Student: The target is the acetolactate synthase small subunit from Pseudomonadota.

Target sequence: MKHIISVLLENEPGALSRVVGLFSARGYNIETLTVAPTEDSSLSRLTIVSIGSDDVIEQITKHLNRLIEVVKVVDLTEGAHIERELMLIKVRAVGKEREEMKRMADIFRGRIIDVTEKTYTMELTGASDKLDAFIQALDATAILETVRTGSSGIGRGERILKV

Starting minibinder: SEELRRRNAAEGLRLLQAGLRAADRILAAEDASGDKDHRLLISLRLHLDPPSVEIIVIVEPKPRPGQ

The two are predicted to dock like this:
């Protein structure tokens, strides 16, 4: 079962390593980890995607809350949330394929950000399952290169992850 | 087969730890520079068969405030 955990942590040297050190010591499976500074330069927002049981996520949450650098932890999976991932994908686009790829980009609300004689590079943002669906809709032989971030997640509504 | 999965998970986490040390250095350099003209996102993706870590760094210039 996929869990999305959001962490607000202080920007201290080694803070990210200490977060993952807890997972290493316990053998937990992290699929992706995405971090960016917040509007407060002393704080960063971390989104962890982990595959495991509810028992595993409970243990993860307990250990994260014990770290000095961790200000707040929330398991977004339990409530209403928004999850977005960025994908950059380079595809072969020659002959009739050029119009087909443009049509596919339009259908999935992606953008063509680079054009050559033989390729398109497209940018898509969305939930992970929508990006998976886009890839599955393409001829696999036309996919030349794919780069995907992990998800960034935020809760819906008025609740905020703040000090 | 279960032993192999455990071994691959342990190696994957070691690789992730190495990637995070690189990410810590990037974040520390960003903070020390005081340069606030860009947005920074660091993402790590762990693969377990075979074990590997993919690190993606996105640096984007900030638009000027107020359009």
């Amino acid at each position: 079962m996929k869990h999305i955990i959001s962490v607000l942590l202080e920007n201290e040297p080694g803070a990210l390593s200490r977060v993952v050190g807890l997972f290493s010591a316990r053998g937990y499976n992290i699929e992706t980890l995405t971090v960016a500074p917040t509007e407060d330069s002393s704080l960063s927002r971390l989104t962890i995607v982990s595959i495991g049981s509810d028992d595993v996520i409970e243990q993860i949450t307990k250990h994260l809350n014990r770290l000095i650098e961790v200000v707040k932890v929330v398991d977004l999976t339990e409530g209403a949330h928004i999850e977005r991932e960025l994908m950059l994908i380079k595809v072969r686009a020659v002959g009739k394929e050029r119009e087909e790829m443009k049509r596919m980009a339009d259908i999935f609300r992606g953008r063509i950000i680079d054009v050559t004689e033989k390729t398109y590079t497209m940018e898509l943002t969305g939930a992970s399952d929508k990006l998976d669906a886009f890839i599955q809709a393409l001829d696999a032989t036309a996919i030349l290169e794919t780069v995907r971030t992990g998800s960034s997640g935020i809760g819906r509504g008025e609740r905020i992850l703040k000090v | 087969s279960e032993e192999l999965r455990r071994r691959n998970a342990a190696e994957g986490l070691r690789l992730l730890q190495a990637g995070l040390r690189a990410a810590d250095r990037i974040l520390a350099a960003e903070d020390a520079s005081g340069d606030k003209d860009h947005r920074l996102l660091i993402s790590l993706r762990l693969h377990l068969d075979p074990p590997s870590v993919e690190i993606i760094v996105i640096v984007e210039p900030k638009p000027r405030p107020g359009q």

All structures and binding outcomes here come from predicted complexes and their scoring, not from measurement.

What do the binder mutations L13R and L16M do?

Tutor: In the binder's helix, L13 rests against target S24, and L16 against target V20 and I30. The variant ranks higher and becomes the parent sequence. R13 keeps S24 and hydrogen-bonds to the target's G27 backbone, while M16 retains only I30. The new bond may help, but neither mutation is tested alone.

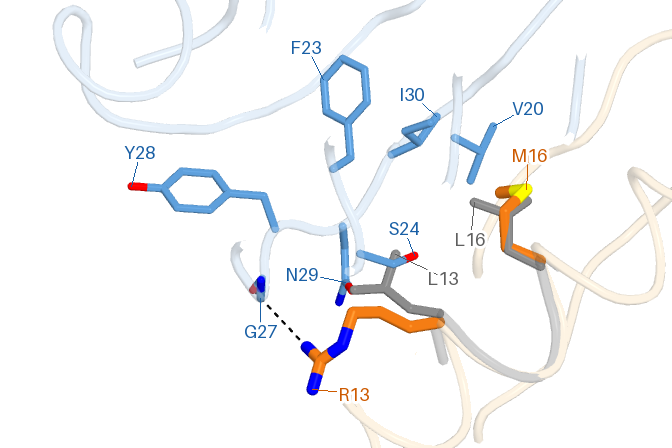
L13R and L16M near target V20, S24, G27 and I30, with old side chains gray, new ones orange and target residues blue. These views use one predicted model apiece and draw its polar contacts as dashes; the text goes by what most predictions agree on, which may be fewer bonds.

Student: What about R13D with E54Y?

Tutor: R13 contacts target S24 and G27; E54, on the binder's second strand, grazes target T146, V147 and R148. The calculation strongly disfavors the pair, so the parent sequence stays. No reliable complex emerges. Aspartate may be too short to replace arginine, though Y54 could also be responsible.

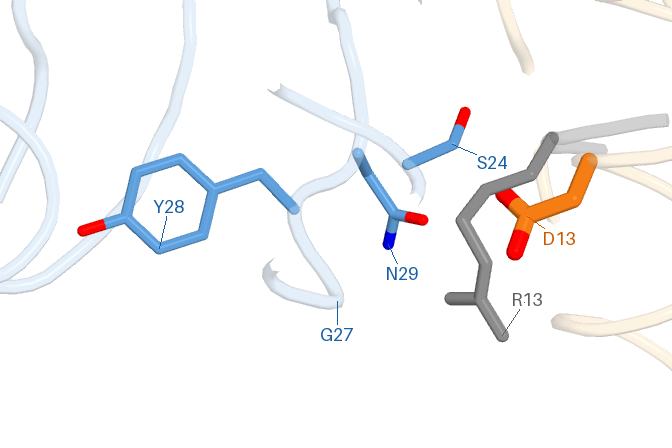
R13D beside target S24, G27, Y28 and N29.

Student: And L41N with S43L?

Tutor: On the binder's first strand, L41 touches target T34 and A36, while S43 hydrogen-bonds to target T34 and the G150 backbone. This variant ranks far lower and is dropped. Its placement is uncertain, but leucine cannot make serine's side-chain bonds, and asparagine offers less nonpolar surface. Either could matter.

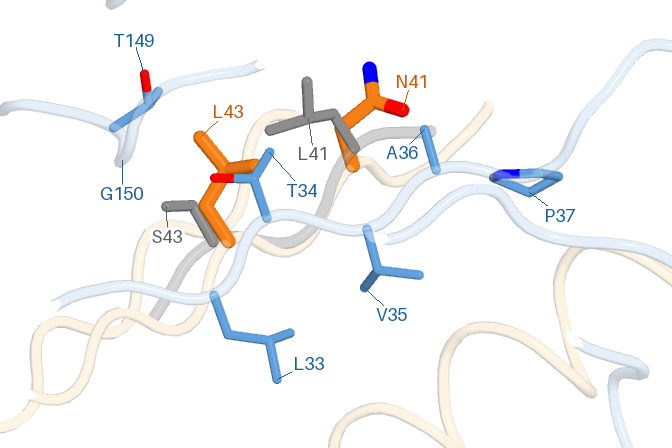
L41N and S43L overlaid on the parent pose, near target T34, A36, T149 and G150.

Student: How does A23L fare?

Tutor: A23, in the helix, only brushes target L16. The variant is predicted to bind much worse and is set aside. With no dependable pose, crowding by the larger side chain is only a guess.

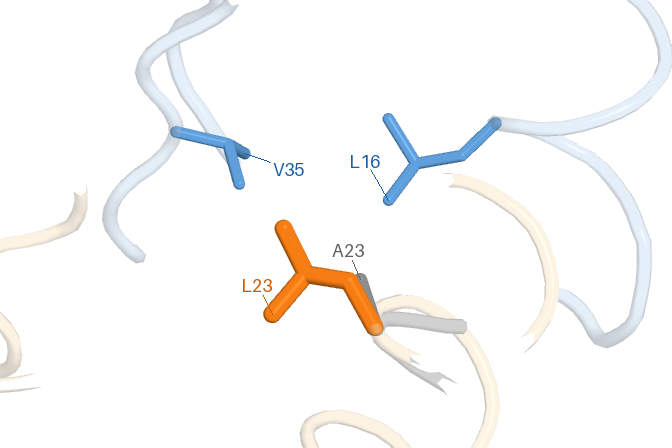
A23L overlaid on the parent pose, near target L16 and V35.

Student: What happens with R21S?

Tutor: The helix residue R21 makes marginal contact with target S17. Computed binding is essentially unchanged, and the parent sequence keeps arginine. Serine is just as peripheral, suggesting that this side chain contributes little.

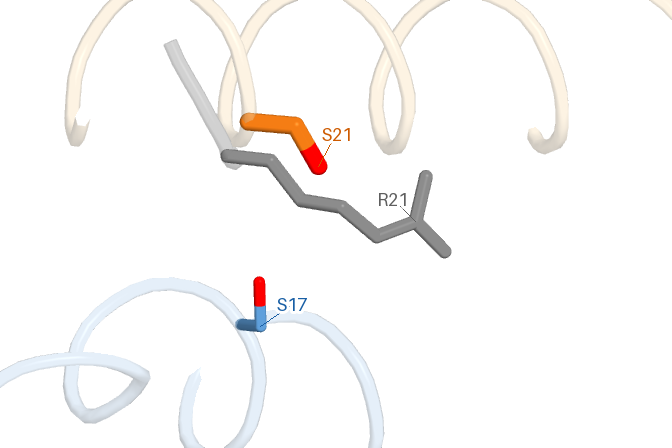
R21S beside target S17.

Student: And L20A?

Tutor: L20 points from the helix into target L16, V20 and L33. Computed binding goes up sharply, and A20 is carried forward. Alanine still touches L16 and V20. Binder A9 and R13 gain contacts with target N29, although binder L27 loses target V35 and P37. The smaller residue plausibly lets the helix settle differently.

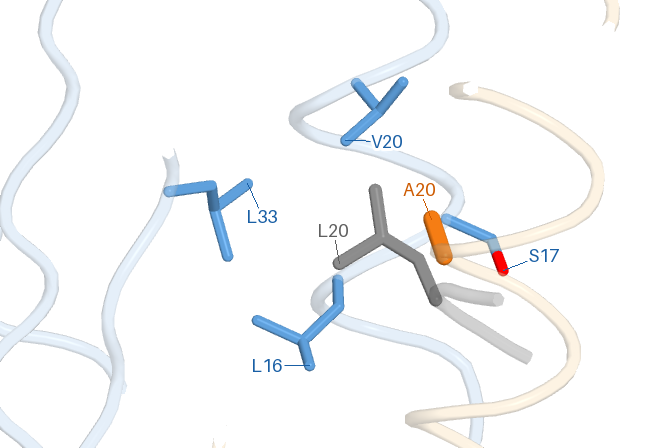
L20A among target L16, S17, V20 and L33.

Student: What does E30F do?

Tutor: E30, farther along the helix, has no consistent target partner. The variant is superior by the score and becomes the parent sequence. F30 has no consistent partner here either, so its own contacts don't explain the gain. Binder L27 regains target V35 and P37, perhaps an indirect benefit.

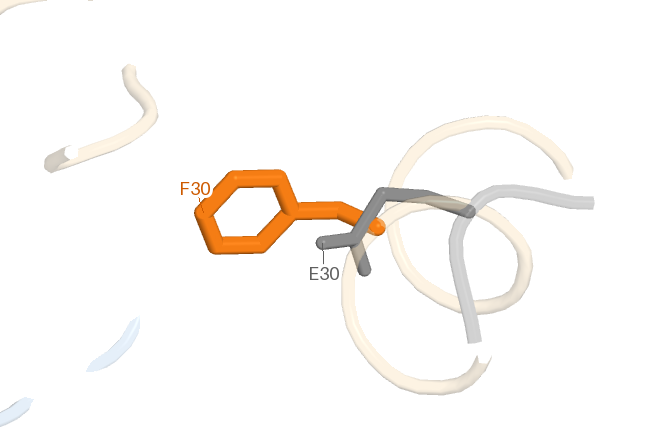
E30F, with no target residue close enough to draw.

Student: How about I58E?

Tutor: I58, on the second strand, lightly touches target L86 and T149. The variant is far inferior by the score, so isoleucine stays. Glutamate finds no stable contact, and binder L27 again loses target V35 and P37. A charge beside nonpolar L86 may be costly, or it may unsettle the binder's strand.

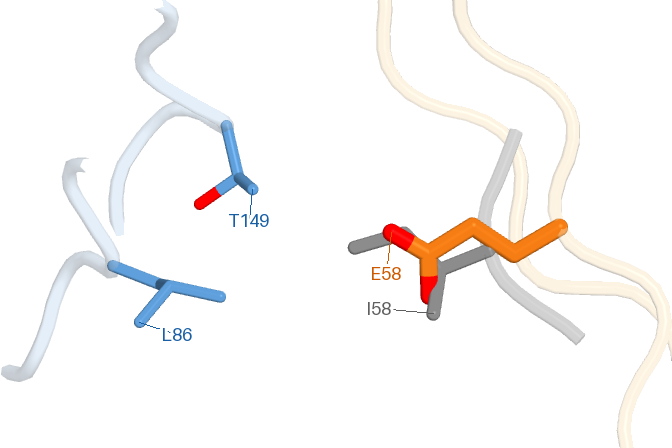
I58E near target L86 and T149.

Student: What comes of R13Y with D31L?

Tutor: R13 now contacts target S24, G27, Y28 and N29, while the helix residue D31 lacks a regular partner. The pair is predicted to bind better, and both enter the parent sequence. Y13 lies against S24 and hydrogen-bonds to the Y28 backbone; L31 reaches target N11 and P37. Leucine suits proline's nonpolar ring, though the credit cannot be divided.

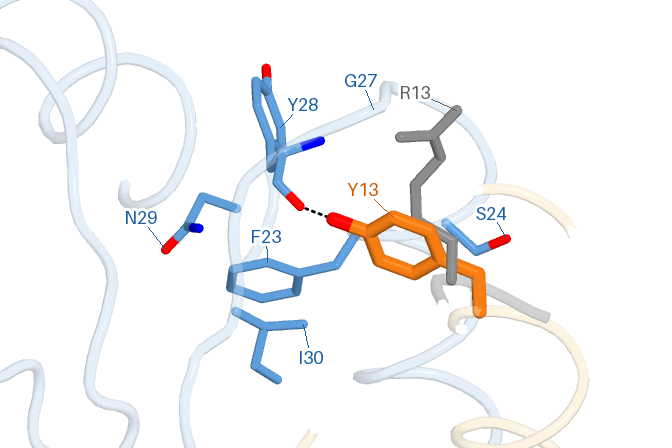
R13Y near target S24, G27, Y28 and N29.

Student: And Y13W with L31V?

Tutor: These replace the tyrosine on target S24 and Y28 and the leucine on target N11 and P37. The variant ranks lower and is not kept. W13 spreads across target V20, F23, S24 and I30 but loses the backbone bond, and V31 touches only target S41. The wider packing apparently cannot offset the losses.

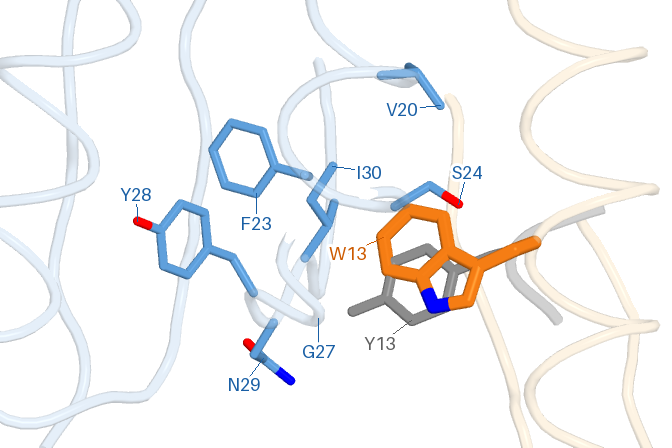
Y13W near target V20, F23, S24, Y28 and I30.

Student: What about L40Y with L44Y?

Tutor: On the first strand, L40 leans on target P37, and L44 meets target L33 through both packing and a backbone hydrogen bond. Computed binding goes down steeply, so both leucines remain. The prediction gives no trustworthy arrangement; one or both rings may obstruct the pairing of binder and target strands.

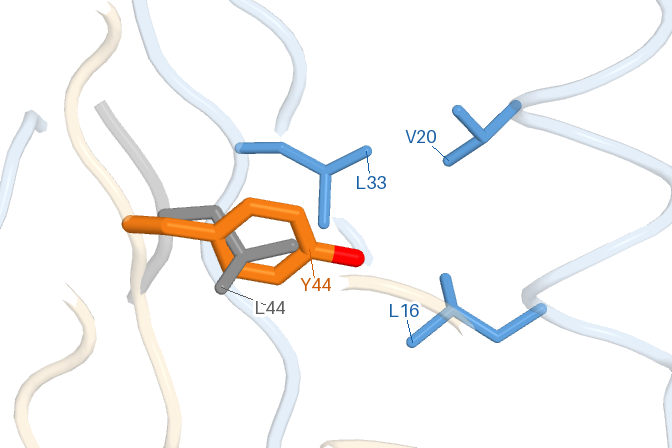
L44Y near target L16, V20 and L33.

Student: How does L44W do alone?

Tutor: It replaces that same leucine against target L33. The calculation disfavors it, and the parent sequence stands. W44 preserves the backbone bond and adds target L16, while binder M16 trades target V20 for L33. The bulky ring may displace its neighbors.

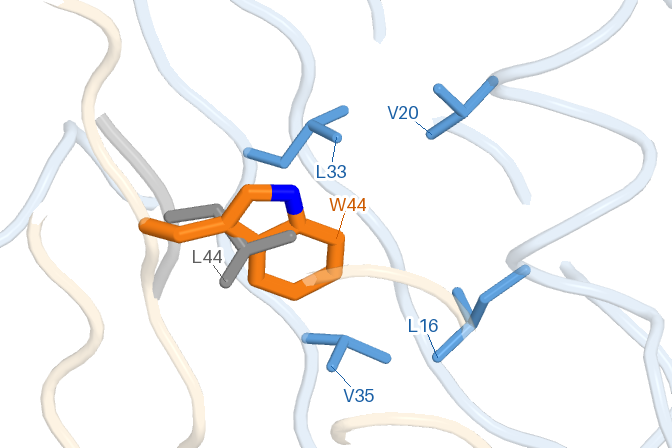
L44W among target L16, V20, L33 and V35.

Student: And L44V with I56T?

Tutor: L44 sits on target L33, and second-strand I56 covers target V147, R148 and T149. This variant is inferior by the score and is discarded. V44 keeps the backbone bond without the packing, and T56 holds only V147. Lost nonpolar contact at either site could explain it.

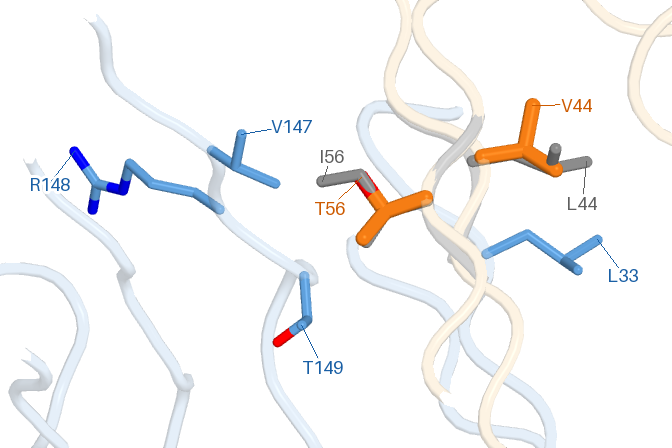
L44V and I56T near target L33, V147, R148 and T149.

Student: What does L27F change?

Tutor: In the parent helix, L27 touches target P37. The variant is predicted to bind worse, so leucine is retained. F27 reaches target V35, A36, P37 and S44, but binder L31 and L40 both lose P37. The ring seems to gain contacts at their expense.

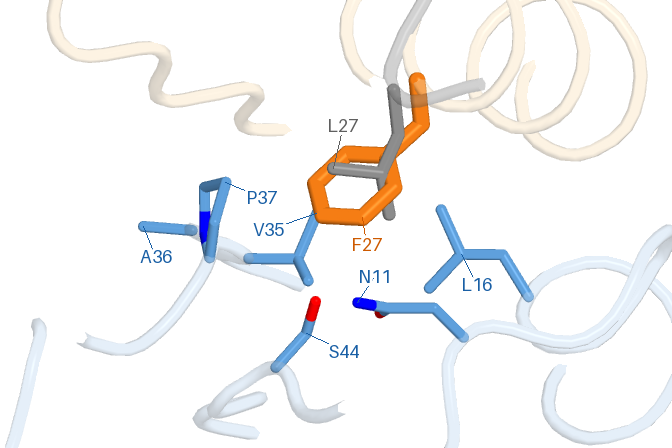
L27F near target V35, A36, P37 and S44.

Student: What about L44D with L46F?

Tutor: These strand residues form backbone bonds with target L33 and E31, respectively. The variant ranks far lower, and neither mutation is kept. No convincing complex is predicted. Placing a charge against nonpolar L33 is a likely penalty, though F46 may contribute.

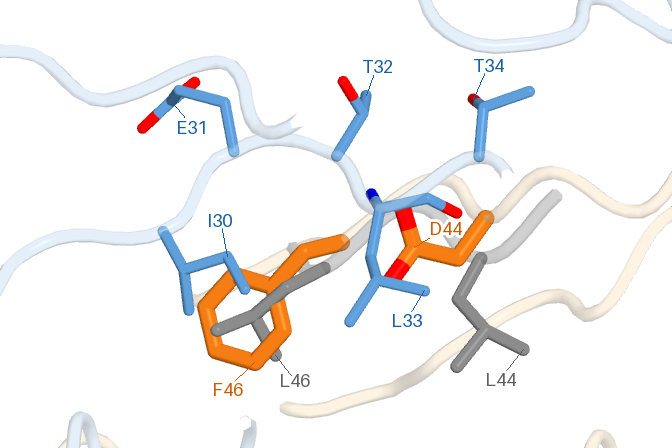
L44D and L46F overlaid on the parent pose, along target I30 to T34.

Student: How does R21E compare?

Tutor: R21 now hydrogen-bonds through its backbone to target S17. The ranking hardly moves, and the parent sequence is unchanged. E21 makes the same bond, which may be why even reversing the charge matters so little.

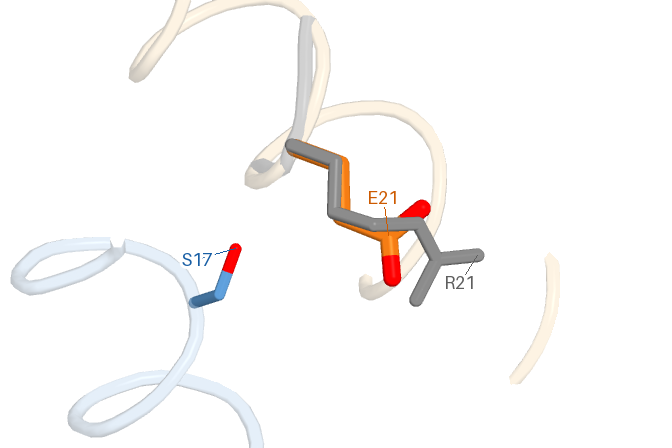
R21E beside target S17.

Student: And D24I?

Tutor: From the helix, D24 hydrogen-bonds to the backbone of target A15, L16 and S17, and to the S17 side chain. The mutation is heavily disfavored by the calculation, so aspartate stays. I24 merely touches L16. Aspartate probably caps the start of the target helix, accepting bonds from exposed amides as isoleucine cannot.

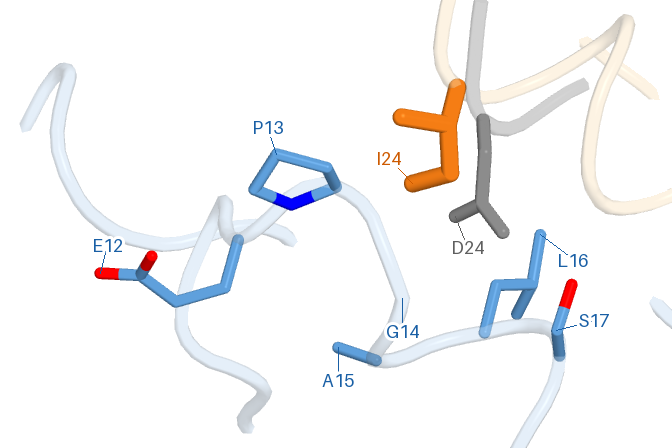
D24I near target G14, A15, L16 and S17.

Student: Which design ranks highest overall?

Tutor: The one carrying L13Y, L16M, L20A, E30F and D31L. It is predicted to bind far better than the start, with a confidently modelled interface in which F30 also touches target P37.

Its sequence: SEELRRRNAAEGYRLMQAGARAADRILAAFLASGDKDHRLLISLRLHLDPPSVEIIVIVEPKPRPGQ

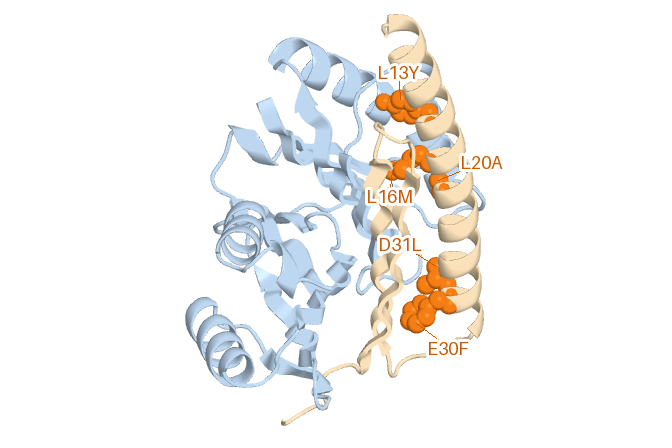
The final complex, with the target pale blue, the binder pale orange and side chains differing from the start as orange spheres.

Student: What does this target want from a binder?

Tutor: The predictions favor a strand whose residues 42, 44 and 46 pair with the backbone of target V35, L33 and E31. Leucine is preferred at 44, with S43 bonding to target T34, and nonpolar I56 and I58 meeting target V147 and L86.

On the binder helix, they favor aspartate at 24, a small residue at 20, and a side chain at 13 that both packs and hydrogen-bonds to the target backbone. Nonpolar residues at 27, 30 and 31 join binder L40 around target P37, while position 21 tolerates change.

They argue against extra bulk at binder positions 23, 27 and 44, negative charge at 58 and possibly 13 and 44, and giving up the hydrogen bonds of D24.